Client: The target is an SCP2 domain-containing protein from Actinomycetes bacterium.

Target sequence: MKLLSDEWLAFVSEQAAALPRSEGASLVMQHVVSGSPSGKVQCWVELRDGELVDLAVGKRADATCTITWTYEDALAALRGADLDVAFMRGRLKLDGDYRSFMYDLRPVFASPEGQALLAAVRSVTED

Starting nanobody, numbered sequentially: QVQLQESGGGLVQAGGSLRLSCAASGNIDAFYHAGWYRQAPGKEREFVAAILWTGKTDYADSVKGRFTISRDNAKNTVYLQMNSLKPEDTAVYYCASILYDYWGQGTQVTVSS

Backbone model:
């Protein structure tokens, strides 16, 4: 599956059903991704207490945090690149409620279920 | 909300050392991750070093092994120890907080041959 394709987003949504509750991990993330095979791609993800509410291609007007990065950097992150290092190097830009993204999501992605999600998504994602 | 002040710059001969300091006022969370960046005349600002909230450090290849980033949370201060300085290290050095919207005024480092 190509990163950020409709089938890829559907797979992510399916895998995210296993995520545990994580109180306080609630945000609407707007992703703006440049340099994809289809050019600029926008998608959004809504979490409520660590659980996936919804995700879709497009813009979400009430997004609480916007993450701007390249397709190549998003692939690298999925493959294990450190997002905090990438941020400090200027490879991704955070706008809005960066604390929700930087602090509240950590327990979600550090959990065994979060790691299983990342591994499953990585296994199906093309270059 | 966060105010950053760099100090410790100056003129030094090649092979010398300097220690830069970045004092922050306001909330300590502003140093969740801390970084040093530099800009030489006519060039874009570039990454030098970062220290993450975990204590993990990261360095640009050009300074690795010569520069050390550290912090003292009790003093709300981040440091850059610069050893074995080269003329190519000549730049204005900036510290920054996690938001990149909070930059100091910079401190000049000039390395003469």
């Amino acid at each position: 599956m190509k990163l950020l394709s409709d089938e890829w987003l559907a797979f992510v949504s399916e895998q995210a059903a296993a995520l545990p509750r994580s109180e306080g991990a609630s945000l609407v993330m707007q992703h703006v991704v440049s340099g994809s095979p289809s050019g600029k791609v926008q998608c959004w993800v809504e979490l409520r207490d660590g659980e996936l509410v919804d995700l879709a291609v497009g813009k979400r007007a009430d997004a609480t945090c916007t993450i701007t990065w390249t397709y190549e950097d998003a692939l690298a992150a999925l493959r294990g690149a450190d997002l905090d290092v990438a941020f400090m190097r200027g490879r991704l830009k955070l706008d809005g409620d960066y604390r929700s993204f930087m602090y509240d999501l950590r327990p979600v992605f550090a959990s065994p279920e979060g790691q299983a999600l990342l591994a499953a998504v990585r296994s199906v994602t093309e270059d | 909300q966060v105010q950053l002040q760099e100090s410790g710059g100056g003129l030094v001969q090649a092979g010398g050392s300097l220690r830069l300091s970045c004092a922050a006022s306001g909330n300590i969370d502003a140093f969740y991750h801390a970084g040093w960046y530099r800009q030489a005349p006519g060039k874009e600002r570039e990454f030098v070093a970062a220290i993450l909230w975990t204590g993990k450090t990261d360095y640009a290849d050009s300074v690795k092994g010569r520069f050390t980033i550290s912090r003292d949370n009790a003093k709300n201060t981040v440091y850059l120890q610069m050893n074995s300085l080269k003329p190519e290290d000549t730049a204005v050095y900036y510290c920054a907080s996690i938001l990149y919207d909070y930059w100091g005024q910079g401190t000049q480092v000039t390395v003469s041959s």

Consultant: All structures and binding effects here are computed predictions, not measurements.

Client: Does I98F/Y100I in the binder make its association with the target less stable?

Consultant: No, predicted stability is about the same, so the starting design remains our reference. Position 98 in CDR3 trades contact with target F87 for target Y98. I100 still touches target F87 but, lacking a hydroxyl, loses the hydrogen bonds to the F87 and M88 backbone. Either those bonds add little or the substitutions offset each other.

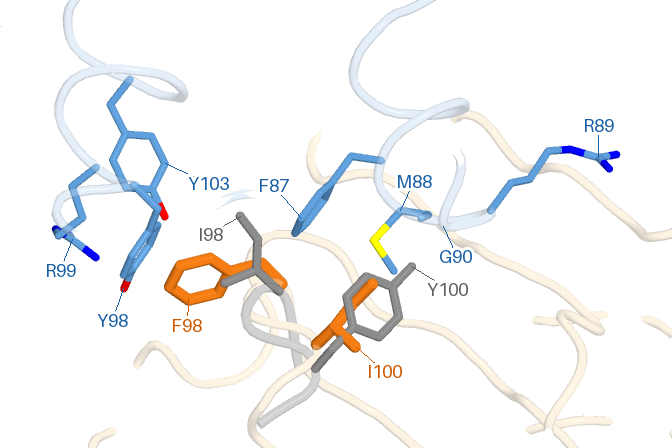
I98F/Y100I near target F87, M88 and Y98, with old side chains gray, new ones orange and target residues blue. The close-ups each come from a single predicted structure, whose polar contacts are dashed; some don't hold up in repeat predictions, and the text doesn't count them.

Client: Does A50V/D58K make this binder stickier?

Consultant: No, it is predicted to be far less sticky, with no reliable bound arrangement. In the reference's CDR2, A50 rests against target M88, while D58 touches target V85 and forms a salt bridge with R89. Lysine would likely repel that arginine, and valine may crowd the methionine, but this variant cannot separate the two.

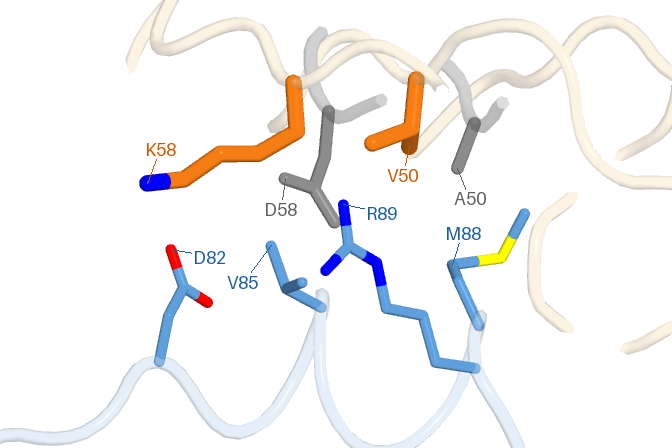
A50V/D58K near target V85, M88 and R89.

Client: I'm tempted to drop D29K/L52S from the panel. Would I miss a better binder?

Consultant: No, drop it; predicted binding declines sharply, and the binder's placement becomes uncertain. D29 in CDR1 has no lasting target contact, whereas L52 in CDR2 lies against target D84. Small, polar serine may give up that packing, though the charge reversal at 29 could also matter.

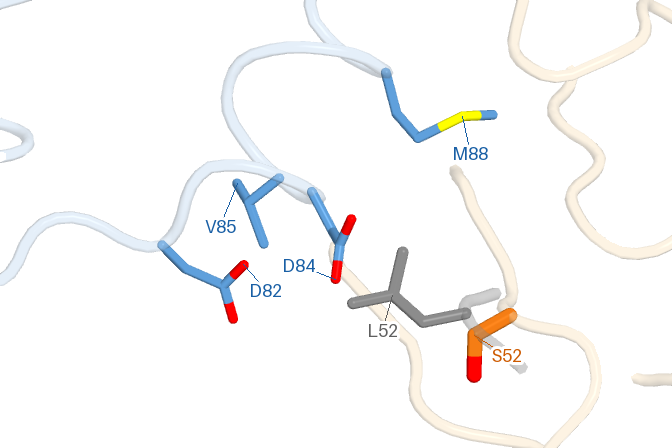
L52S laid onto the reference pose, near target D84, V85 and M88.

Client: Does L52K alone make the association less stable?

Consultant: Yes, far less stable in the prediction, which finds no convincing pose. A positive charge near target D84 might look attractive, but the result suggests that this spot prefers leucine's branched hydrophobic surface.

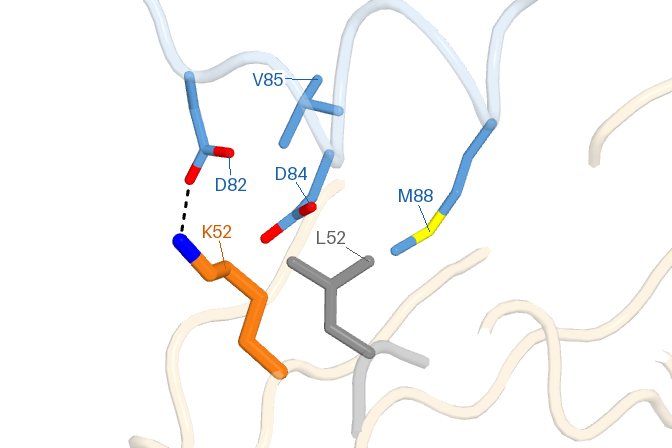
L52K near target D82, D84 and M88.

Client: Does G35A/K56R make the binder stickier?

Consultant: Yes, it is predicted to be stickier and becomes the reference. K56 in CDR2 pairs with target D82; arginine's broader charged group bridges both D82 and D84 and lies against D84. In CDR1, G35 grazes target M88, while A35 has no consistent contact.

The pose also shifts. Binder H33 exchanges its hydrogen bond to target D84 for one to Y98 and settles against F87 and Y98, while binder Y32 leaves target Y103 and R106. The added salt bridge is a plausible contributor, but it isn't isolated.

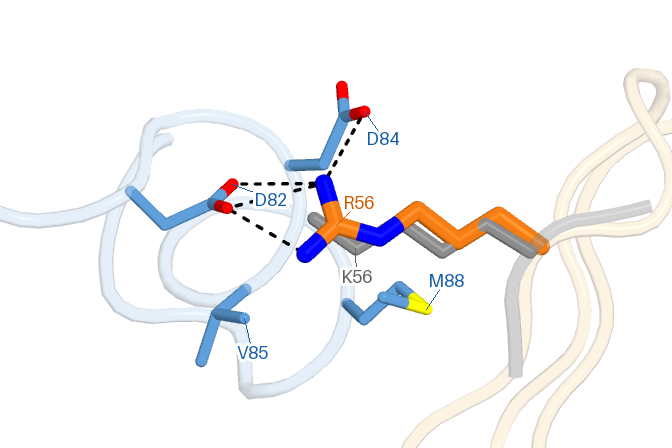
K56R near target D82 and D84, with the earlier binder laid onto the variant's pose.

Client: Would leaving out H33D/I98L mean missing a better binder?

Consultant: Yes, keep it; modelled binding improves, making it the new reference. D33 in CDR1 retains histidine's contacts with target F87 and Y98 and also reaches Y103, hydrogen bonding to both tyrosines. A carboxylate is a good acceptor for their hydroxyls, which may help. Binder L98 touches target F87 and M88, as isoleucine does, so its share is unclear. Elsewhere, binder Y32 meets target R99 and binder D58 leaves target V85.

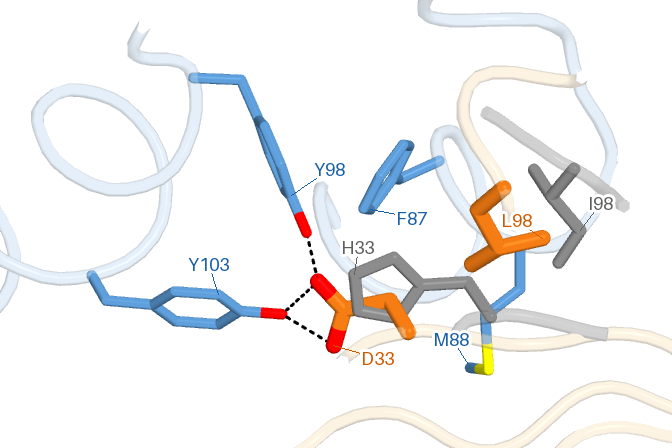
H33D/I98L near target F87, M88, Y98 and Y103.

Client: Does D58Q destabilize the association?

Consultant: Yes, computed stability falls steeply. Glutamine lies against target V85, M88 and R89 but, being neutral, cannot keep aspartate's salt bridge to R89. Packing apparently does not replace that charge pair, which also fits the variant containing D58K.

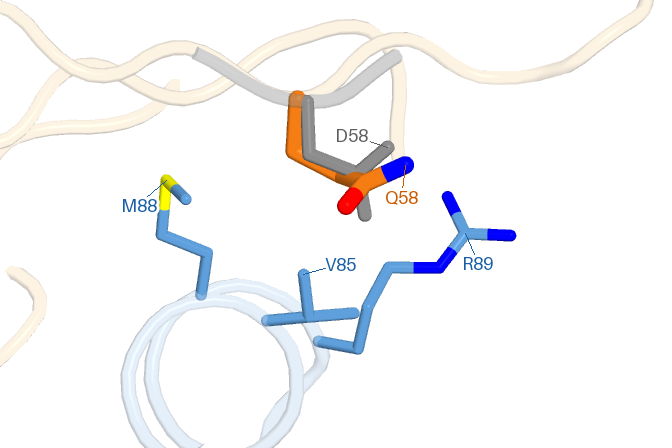
D58Q near target V85, M88 and R89.

Client: Is the binder stickier with D33N?

Consultant: No, it is predicted to be about equally sticky, and D33 stays. Asparagine keeps the contact with target F87 and the hydrogen bond to Y98 but loses Y103. Binder W53 gains contacts with target Y98 and R99 as binder Y32 leaves R99. Negative charge at 33 therefore seems dispensable, perhaps because neighbors compensate.

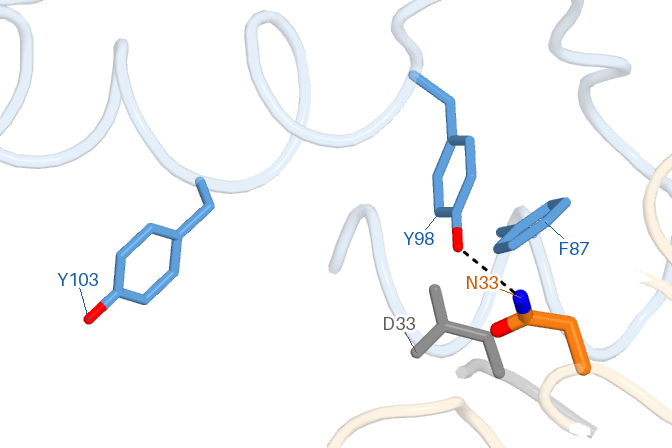
D33N near target F87, Y98 and Y103.

Client: I'm tempted to drop A50I/Y59A. Would I lose a better binder?

Consultant: No, expected binding is much weaker, with no dependable pose. Isoleucine may be too bulky where A50 meets target M88, as suspected for valine. Y59 in CDR2 hydrogen bonds to target R89 through its backbone, which alanine could also do, but its ring may support the nanobody's local structure. Either substitution could be responsible.

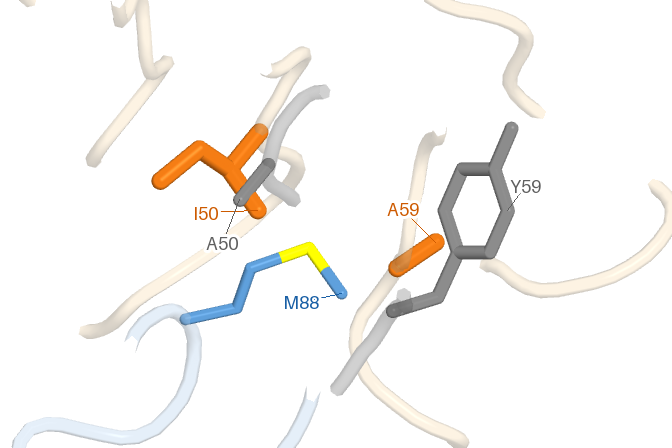
A50I/Y59A near target M88.

Client: Does D29N/T57R make the complex less stable?

Consultant: Yes, it is predicted to be far less stable. Binder D29 only brushes target R99, and N29 has no persistent partner. Position 57 in CDR2 just skims target M88 with either side chain. These contacts don't explain the loss.

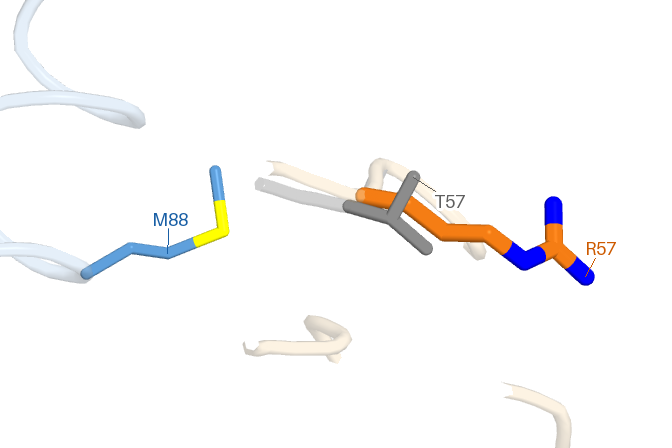
T57R near target M88.

Client: Does D33G/L52F make the binder stickier?

Consultant: No, much less sticky by prediction. Glycine gives up all of D33's contacts with target F87, Y98 and Y103. F52 keeps leucine's contacts with target D84, F87 and M88 and adds M102, while binder W53 gains target F87, Y98 and M102. The extra packing may fail to repay the lost hydrogen bonds, or phenylalanine may itself fit poorly.

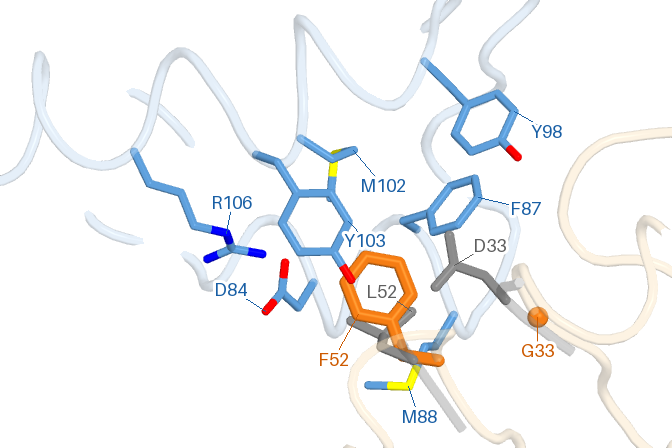
D33G/L52F near target D84, F87, M88, Y98, M102 and Y103.

Client: If I drop Y32D/D33F, am I missing a better binder?

Consultant: No, drop it; predicted binding declines. D32 replaces tyrosine's packing against target R99 with a salt bridge and hydrogen bonds to target Y98. F33 touches target F87 and M88 but cannot keep the hydrogen bonds to the tyrosines. Binder L98 loses target F87 and M88, although binder W53 gains target F87 and Y98. The new ring may be displacing CDR3.

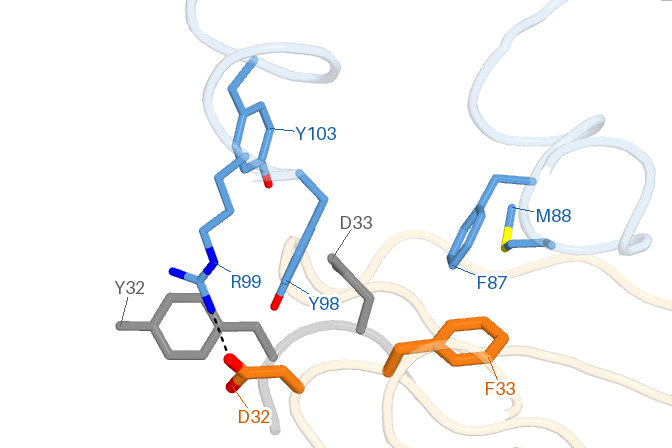
Y32D/D33F near target F87, M88, Y98, R99 and Y103.

Client: Does T54D make the association less stable?

Consultant: Yes, modelled stability drops greatly, and no trustworthy pose emerges. T54 in CDR2 sits against target Y103. Aspartate may pay heavily for shedding water beside that ring, without the hydrogen bonds it finds at position 33.

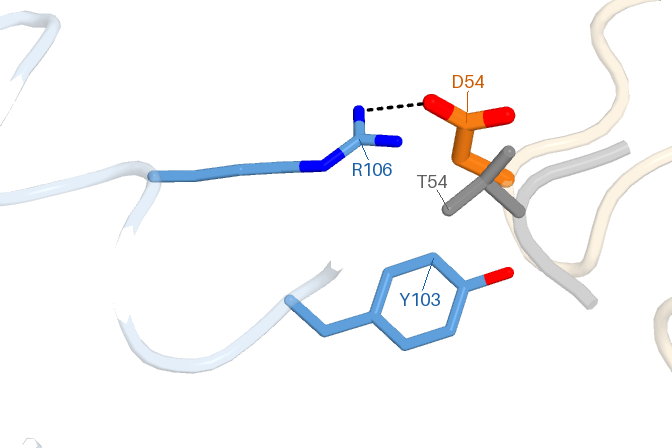
T54D near target Y103 and R106.

Client: Does Y32V/L98F give a stickier binder?

Consultant: No, it is expected to be less sticky. Binder Y32 leans on target R99, whereas the shorter valine scarcely reaches target Y98 and R99. F98 keeps leucine's contacts with target F87 and M88, but binder D33 loses F87. Shorter reach at 32 or crowding at 98 could explain it.

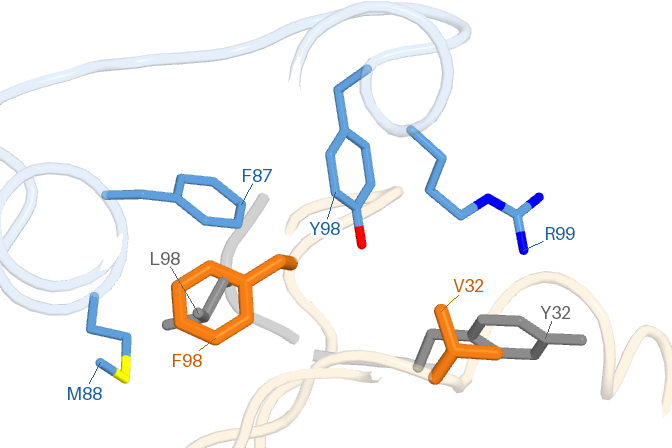
Y32V/L98F near target F87, M88, Y98 and R99.

Client: I'm tempted to drop A35G. Would that mean missing a better binder?

Consultant: Yes, keep it; it is predicted to bind better and becomes the reference. Neither residue at 35 holds a steady target contact, but binder Y100 now rests against target G90. Removing a methyl group may let CDR3 settle differently. This reversal also suggests that K56R drives the gain from G35A/K56R.

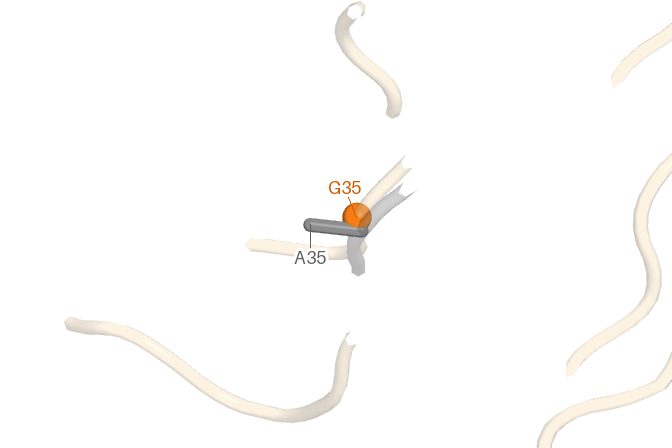
A35G, with no target residue near enough to draw.

Client: Does Y100D make the association less stable?

Consultant: Yes, it is predicted to be far less stable. Tyrosine's contact with target G90 gives way to a negative charge close to target D95, and binder L99 loses target F87. Repulsion is a likely cause, since neutral isoleucine is tolerated in I98F/Y100I, albeit in a different background.

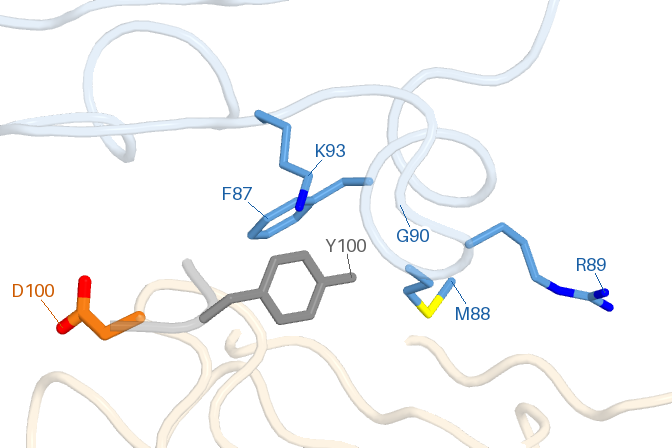
Y100D near target F87, G90 and K93.

Client: Which design is best overall?

Consultant: The one carrying H33D/K56R/I98L, with G35 restored. It is predicted to bind far better than the start, with a confidently modelled interface.

Final sequence: QVQLQESGGGLVQAGGSLRLSCAASGNIDAFYDAGWYRQAPGKEREFVAAILWTGRTDYADSVKGRFTISRDNAKNTVYLQMNSLKPEDTAVYYCASLLYDYWGQGTQVTVSS

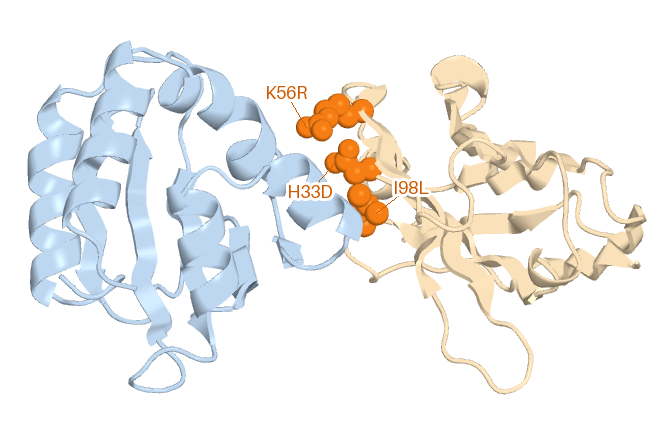
The whole final complex, with the target pale blue, the binder pale orange and side chains that differ from the start as orange spheres.

Client: What does this target want from a binder?

Consultant: The predictions favor hydrophobic packing around the target's helical F87 and M88, flanked by complementary charges. On the binder, that means a small A50 and leucines at 52, 98 and 99, with R56 facing target D82 and D84, and D58 facing target R89. They also favor a compact hydrogen-bonding side chain at 33, aspartate or asparagine, toward target Y98. Around these, binder Y32 meets target R99, binder W53 and T54 meet target Y103, and binder Y100 covers target G90.

They disfavor neutralizing binder position 58, lysine at 52, and aspartate at 54 or 100. Larger residues at 50 and glycine or phenylalanine at 33 also look risky, though that evidence comes only from paired substitutions.